A tyrosine on one of the target's helices marked the site in this study, with an alanine and a serine at the start of that helix and a largely nonpolar surface nearby. The target was a Cro/C1-type helix-turn-helix DNA-binding domain-containing protein from Belliella, possibly a single domain of it, and the binder was a 92-residue minibinder. Nothing was tested at the bench: all structures and all effects on binding came from a model.

Target sequence: MTTKLGEFFKKHSINKSEVARKIGVNKQRLTQLSTNENSQLKASELYLIALATGTNPCELLEYLFDGTELPEKILNDK

Starting binder: HLSKKEREKRRTAELLVLLDDFQDSVIDLYHEVKKFEKGELSASKVKRSIKKIAKKAKILRRKVASHSKIAQVFNFWFKIFKQVVELFKENN

Predicted starting complex, target first:
């Protein structure tokens, strides 16, 4: 299963190991965020990933959450 | 005295902690609204949580005003907060 963040990494050929090193997390955290729909992306992680990948935070947010609707995925509706 | 670079790094770290705390508060509010919908939590409890989060948001907005990229992430979560509040109003 691939999350929207996982799709972002694949689409842009982003090296997860390099991003993990840059933002100070282990690669397994980025893999969890890329493959587990129940994982919760922290706001700080989004900011740091955007910087590490040279992406504007607004553009990354728009890619991940795509609109004005309440995003059930990021709110973890369990 | 901290150097300018060290003060900026410390301030950024502080803002990121506050940003994560704000995100957590919004997520918790969403779950409270869901419990309210099930009859498991009072409307009064949800209203108190909304007021508390709004106070945090006001303070955080001022703190991130000069940090454009963190402000972008804050503005996203503030939008989610407003949407959760609207969800509560639609079911209250």
């Amino acid at each position: 299963m691939t999350t929207k963040l996982g799709e972002f990494f694949k689409k842009h050929s982003i090296n997860k190991s390099e991003v993990a090193r840059k933002i100070g997390v282990n690669k397994q955290r980025l893999t969890q965020l890329s493959t587990n729909e129940n994982s919760q992306l922290k706001a700080s992680e989004l900011y740091l990933i955007a910087l590490a990948t040279g992406t504007n935070p607004c553009e990354l947010l728009e890619y991940l959450f795509d609109g004005t609707e309440l995003p059930e995925k990021i709110l973890n509706d369990k | 005295h901290l150097s300018k670079k060290e003060r900026e790094k410390r301030r950024t770290a502080e803002l990121l902690v506050l940003l994560d705390d704000f995100q957590d508060s919004v997520i918790d509010l969403y779950h409270e609204v869901k419990k309210f919908e099930k009859g498991e939590l009072s409307a009064s409890k949800v209203k108190r949580s909304i007021k508390k989060i709004a106070k945090k948001a006001k303070i955080l907005r001022r703190k991130v005003a000069s940090h454009s990229k963190i402000a972008q992430v804050f503005n996203f979560w503030f939008k989610i907060f407003k949407q959760v509040v609207e969800l509560f109003k639609e079911n209250n």

The binder met the target mainly through its first and third helices. Each step changed a few binder residues in the template, the best design up to that point, and was judged against it.

Step one changed Tyr30 to Leu, Lys69 to Phe and Leu87 to Phe, and predicted binding was much weaker. Leu30 lacked the hydroxyl that had bonded to the target's Glu72. Phe69 kept the target's Tyr47 and Pro57 but traded Leu51 for Leu46, while Phe87 found no lasting partner. The whole binder shifted, which obscured the individual effects.

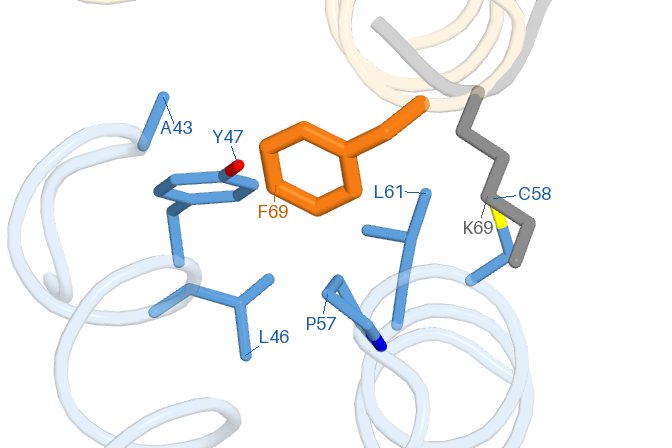
Lys69 to Phe near the target's Leu46, Tyr47 and Pro57, with the old binder laid onto the new pose; the old side chain is gray, the new one orange and target residues blue. In every panel, a dashed line is a polar contact in that particular model; the text counts only contacts that most of the models share.

With Gln23 to Asp and Phe76 to Ser, the binder was far less likely to bind, by the model, which could not place it reliably. Gln23 had hydrogen-bonded to the backbone of the target's Leu41 and Ala43, and Phe76 had rested against its Leu61, Phe65 and Ile74. Aspartate is shorter than glutamine and donates no hydrogen bond, and serine offers little nonpolar surface.

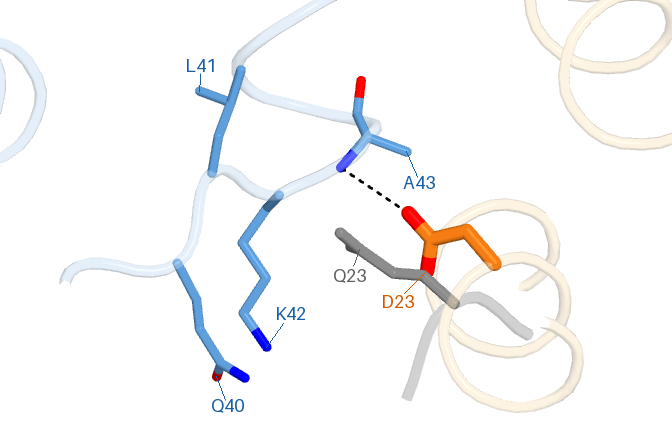
Gln23 to Asp beside the target's Leu41, Lys42 and Ala43.

Changing Leu19 to Ile and Ile80 to Trp weakened predicted binding. Ile19 only grazed the target's Ala43, against which leucine had packed. Trp80 reached the same target residues as before, Pro71 and Leu75, while the binder's Trp77 lost the target's Ile74, perhaps through crowding.

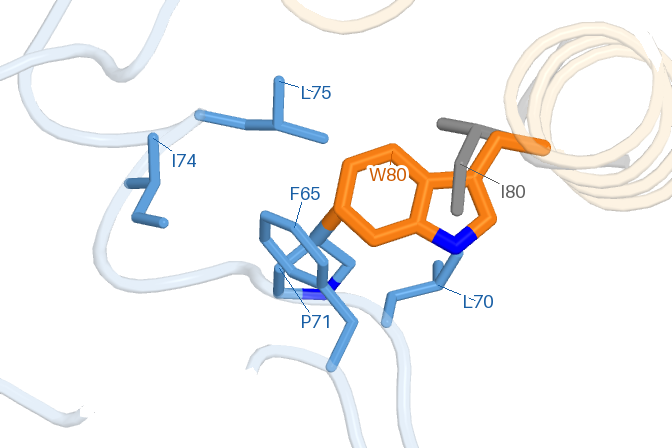
Ile80 to Trp near the target's Pro71, Ile74 and Leu75.

Asp20 to Gln, Ile70 to Tyr and Gln72 to Asp together made predicted binding far weaker, and left the pose uncertain. Asp20 had bonded to the target's Ser44 side chain and to the backbone of Ala43 and Ser44. A helix start exposes amide groups that suit a carboxylate, an advantage glutamine probably forfeited. The other changes altered contacts with the target's Tyr47, Pro57 and Cys58.

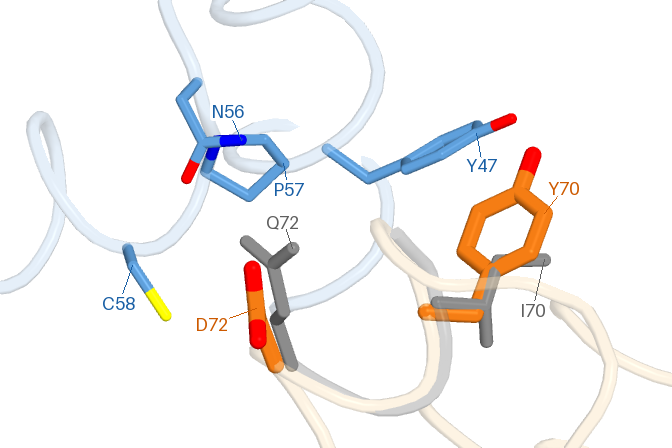
Gln72 to Asp and Ile70 to Tyr, laid onto the earlier pose near the target's Tyr47, Pro57 and Cys58.

The next step combined Leu16 to Tyr, Gln23 to Asp and Phe76 to Trp. By the model, binding became much less likely, with no dependable placement. Besides shortening position 23, it put larger rings where Leu16 had met the target's Ser44, Tyr47 and Leu48 and where Phe76 had lain, possibly overfilling either spot.

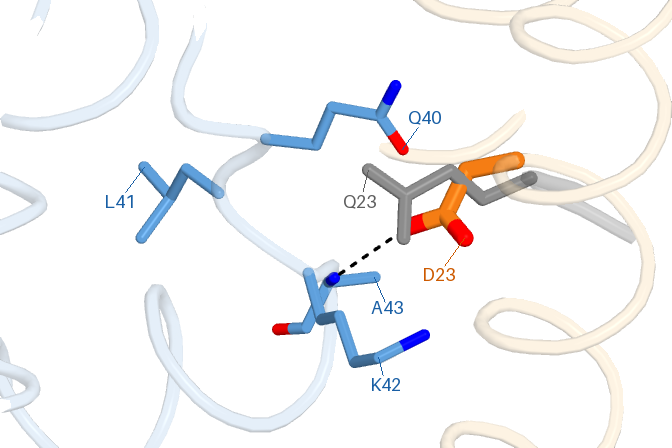
Gln23 to Asp next to the target's Gln40 through Ala43.

Predicted binding also fell steeply with Asp20 to Ser and His67 to Thr, and the complex was ill defined. Serine lacked the charge and reach that Asp20 had brought to the target's helix start. Threonine removed a loop histidine that had leaned on the target's Tyr47.

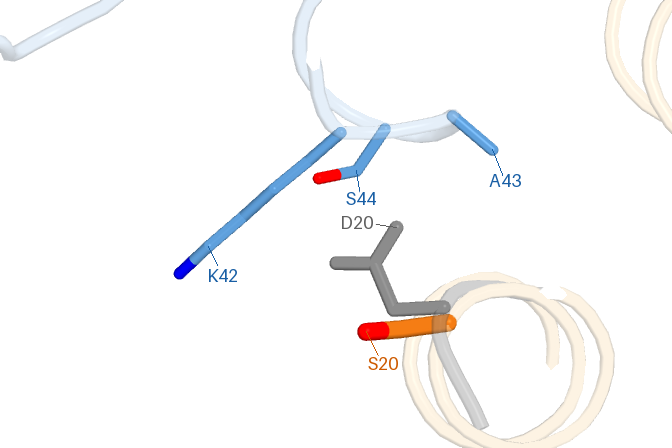
Asp20 to Ser, laid onto the earlier pose at the target's Lys42, Ala43 and Ser44.

Tyr30 to Phe, Lys69 to Arg and Val73 to Lys gave a design far less likely to bind, by the model, and no trustworthy structure. Val73 had packed against the target's Ala43, so lysine may have forced a charge into a nonpolar contact. Phe30 could not bond to the target's Glu72, and Arg69 brought a broader tip to its Tyr47.

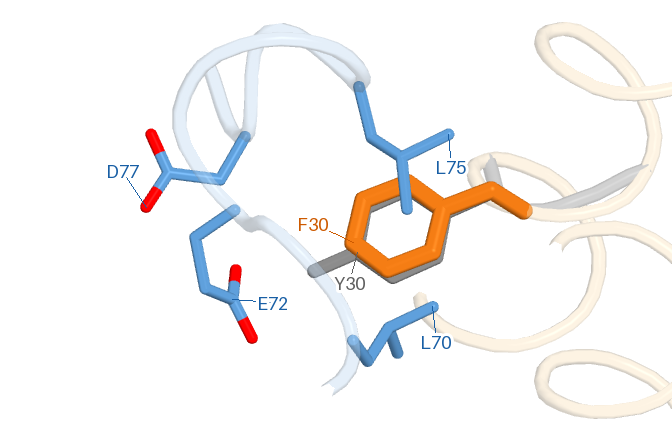
Tyr30 to Phe, laid onto the earlier pose near the target's Leu70, Glu72 and Leu75.

After Leu16 to Phe and Gln83 to Met, predicted binding was weaker. Phe16 kept leucine's three partners, and Met83 packed against the target's Glu69 and Leu70, which glutamine had only brushed. The binder's Asp20 lost its packing against the target's Ser44 but kept its hydrogen bonds, so the contacts explained little.

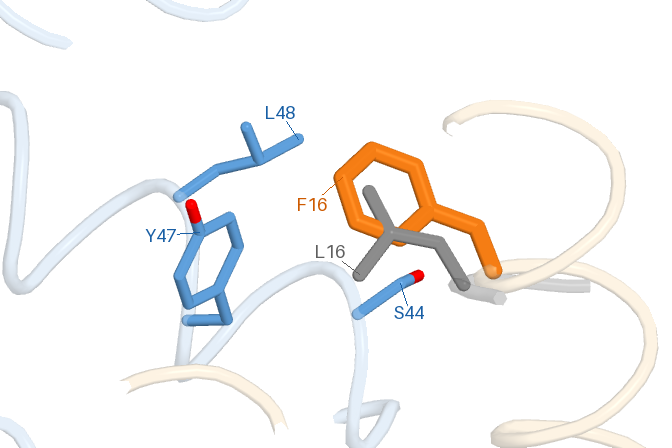
Leu16 to Phe against the target's Ser44, Tyr47 and Leu48.

Tyr30 to His with Trp77 to Tyr made predicted binding stronger. His30 gave up the target's Leu70 and the bond to Glu72, but lay against Pro71, Glu72, Leu75 and Asp77 and hydrogen-bonded to the last. Tyr77 moved from the target's Ile74 to Ala43 and Leu75, and the binder's Val26 and Val73 gained packing. The smaller rings may have let the surfaces settle together. Both changes entered the template.

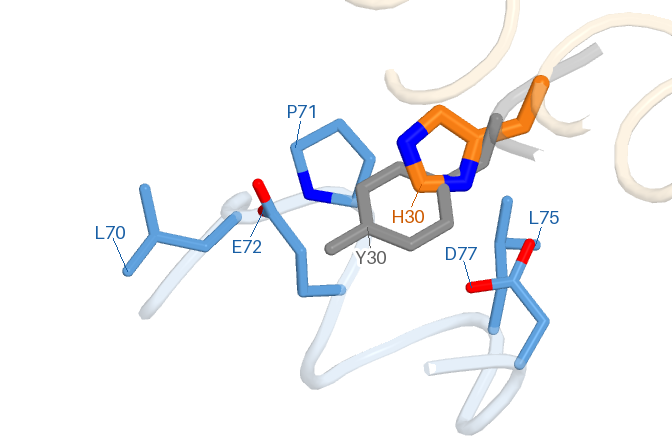
Tyr30 to His among the target's Pro71, Glu72, Leu75 and Asp77.

Returning His30 to Tyr while changing Ile80 to Val left the binder less likely to bind, by the model. Tyr30 went back to the target's Leu70 and Leu75, with no bond to Asp77. Ile80 had spanned the target's Glu69, Pro71, Ile74 and Leu75, whereas valine, one carbon smaller, kept only Pro71. Either loss could have mattered.

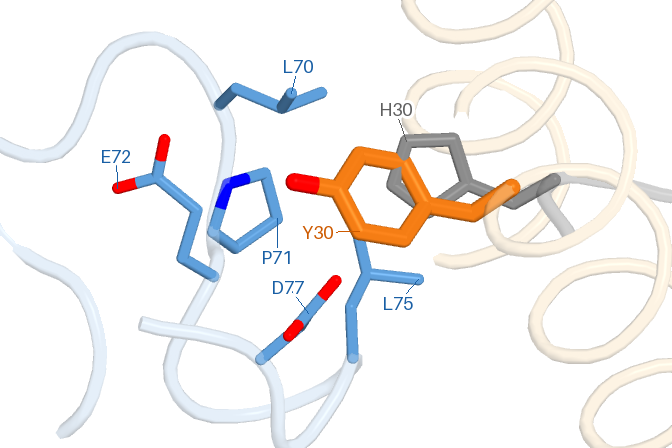
His30 to Tyr near the target's Leu70, Leu75 and Asp77.

His30 to Ala, Lys69 to Leu and Gln83 to Arg lowered predicted binding. Ala30 retained only the target's Leu75, and Leu69 only Pro57, surrendering Tyr47 and Leu51. Arg83 formed a salt bridge with the target's Glu69, which apparently did not offset the lost packing.

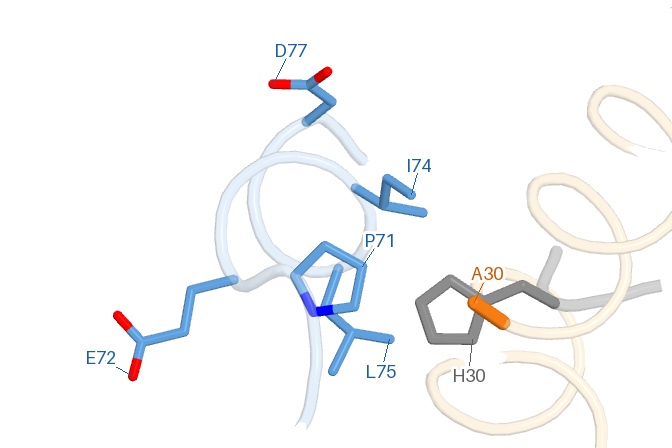
His30 to Ala near the target's Pro71, Leu75 and Asp77.

The model judged binding less likely with Val73 to Met and Gln83 to His. Met73 added the target's Leu61 to valine's partners, Ala43, Leu46 and Tyr47, and His83 touched its Pro71. However, the binder's Leu16 lost the target's Leu48, and Val26 and Ile27 lost Leu75. A longer side chain at 73 may have levered the first helix away.

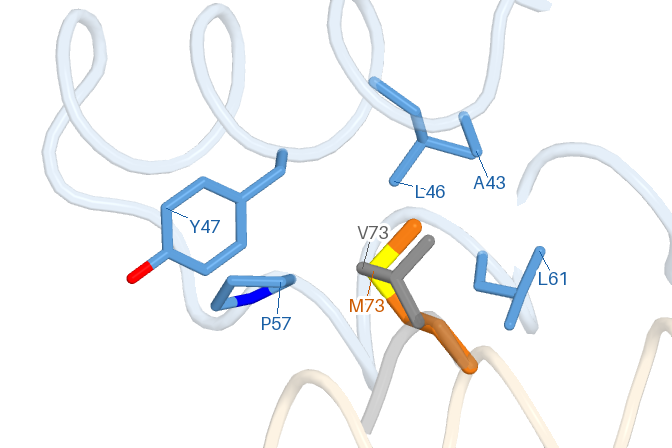
Val73 to Met among the target's Ala43, Leu46, Tyr47 and Leu61.

Leu19 to Glu, Asp20 to Glu and Phe76 to Asn produced much weaker predicted binding and no credible arrangement. Two nonpolar contacts, with the target's Ala43 and with its Leu61, Phe65 and Ile74, now fell to polar side chains. Glu20 kept the charge, but its extra carbon may have misplaced the carboxylate.

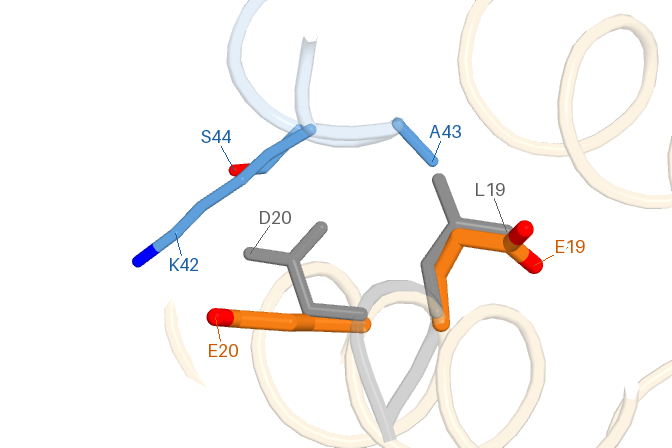
Asp20 to Glu and Leu19 to Glu, laid onto the earlier pose beside the target's Lys42, Ala43 and Ser44.

When Lys69 went to Ile and Gln83 to Arg, predicted binding dropped sharply. Ile69 held the target's Tyr47 and Pro57 but missed Leu51, suggesting that lysine's long chain fitted better. Arg83 touched the target's Leu70 without a salt bridge, and the binder's His30 lost the target's Pro71 and Glu72.

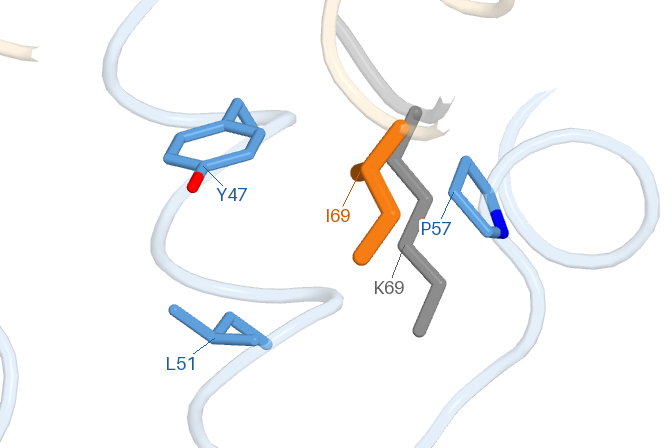
Lys69 to Ile near the target's Tyr47, Leu51 and Pro57.

Gln72 to Met, Tyr77 to Met and Gln83 to His made the binder more likely to bind, by the model. Met72 exchanged a hydrogen bond to the target's Cys58 backbone for broader packing over Asn56, Pro57 and Cys58. Met77 kept the target's Ala43 and swapped Leu75 for Ile74, and His83 lay against its Glu69 and Leu70. The binder's Gln23 gained a bond to the target's Ile74 backbone, perhaps because flexible methionine left more room than a ring. The template took all three changes.

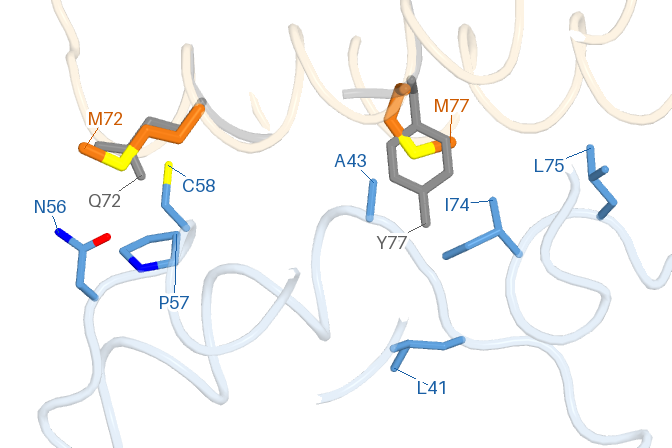
Gln72 to Met and Tyr77 to Met near the target's Ala43, Asn56, Pro57, Cys58 and Ile74.

Reverting Met72 to Gln and His83 to Gln left predicted binding about the same. Gln72 recovered its bond to the target's Cys58 backbone, and Gln83 bonded to that of Leu70. Since this variant retained only Met77 from the preceding step, that residue probably supplied most of the gain. The template kept Met72 and His83.

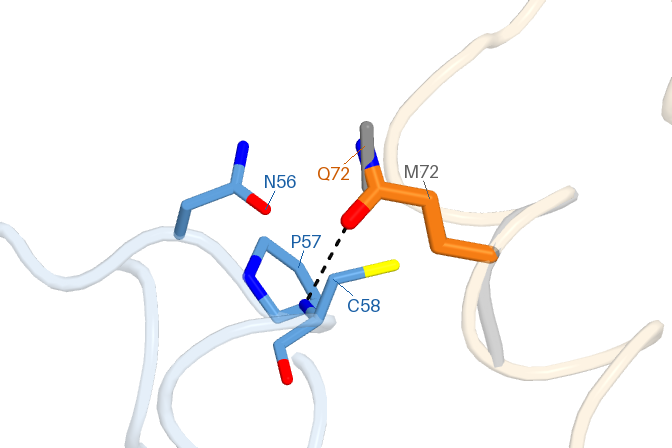
Met72 to Gln at the target's Asn56, Pro57 and Cys58.

With Leu19 to Tyr and Phe76 to Ser, the model found binding far less likely and settled on no reliable pose. Tyrosine was probably bulky for the contact with the target's Ala43, while serine would have left its Leu61, Phe65 and Ile74 poorly covered.

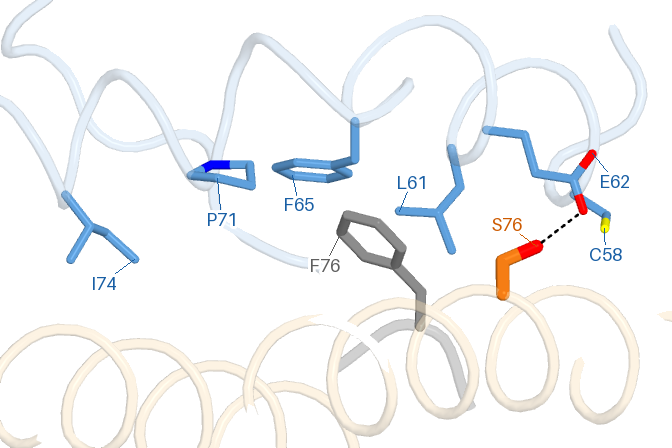
Phe76 to Ser facing the target's Leu61, Phe65 and Ile74.

Asp20 to Phe, Gln23 to Arg and Phe76 to Tyr greatly weakened predicted binding, leaving the binder's position in doubt. Phe20 could make none of aspartate's side-chain hydrogen bonds. Arg23 replaced an amide bonded to three target backbone positions and brought positive charge near the target's Lys42. Tyr76 added a hydroxyl to a nonpolar contact.

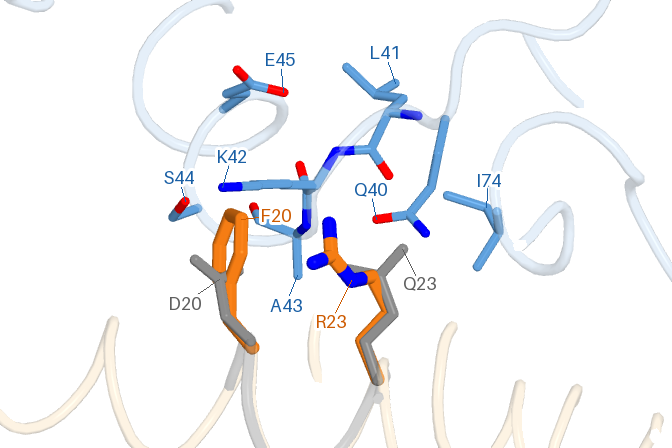
Asp20 to Phe and Gln23 to Arg, laid onto the earlier pose near the target's Leu41 through Ser44 and Ile74.

Predicted binding was far weaker after His30 to Phe, Met72 to Tyr and Val84 to Ala. Phe30 lost the target's Leu75, and Ala84 lost valine's faint touch on Leu70. Tyr72 bonded to the target's Glu62 and met Leu61, but left Asn56 and Pro57. The binder's Gln23 and Ile27 also let go of the target's Ile74 and Leu75, suggesting that this edge had loosened.

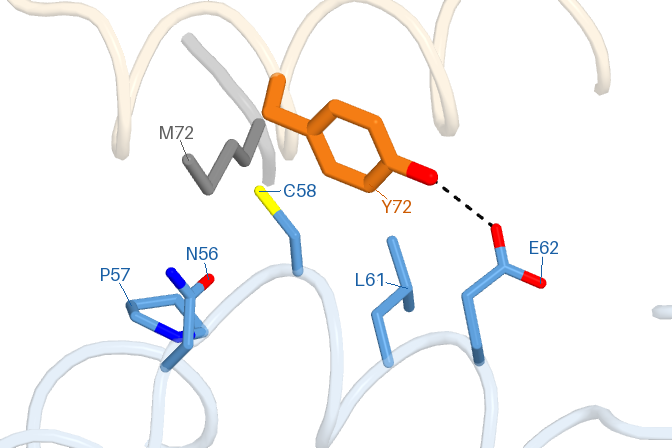
Met72 to Tyr near the target's Pro57, Cys58, Leu61 and Glu62.

The best design therefore carried His30, Met72, Met77 and His83 in place of the original Tyr, Gln, Trp and Gln. Its modelled interface was confident, and its predicted binding was much stronger than that of the starting binder.

Final binder: HLSKKEREKRRTAELLVLLDDFQDSVIDLHHEVKKFEKGELSASKVKRSIKKIAKKAKILRRKVASHSKIAMVFNFMFKIFKHVVELFKENN

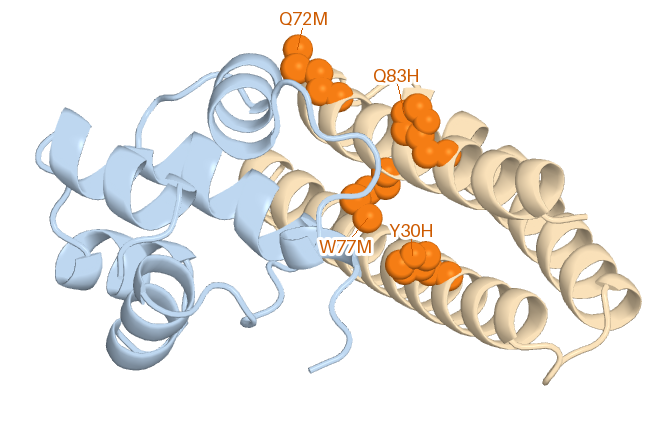
The final complex, with the target pale blue, the binder pale orange and side chains that differ from the start as orange spheres.

The predictions favored a polar anchor beside closely fitted nonpolar packing. The binder's Asp20 supplied a short carboxylate for the target's Ala43 and Ser44, Gln23 an amide for the nearby target backbone, and Phe76 a plain aromatic ring for the target's Leu61, Phe65 and Ile74. Every variant altering one of these three lost a reliable pose, although each carried other changes too.

Around the target's Ala43 and Tyr47, the model favored designs with leucines at binder positions 16 and 19, a small valine at 73 and the long chain of lysine at 69. Toward the target's Ile74 and Leu75, it favored flexible methionine at 77, isoleucine at 80 and, less certainly, histidine at 30. Methionine at 72 with histidine at 83 did about as well as glutamine at both. The changes to avoid, on these predictions, were extra bulk at snug contacts, polar groups in the nonpolar center, and new bonds at the rim that came with lost packing elsewhere.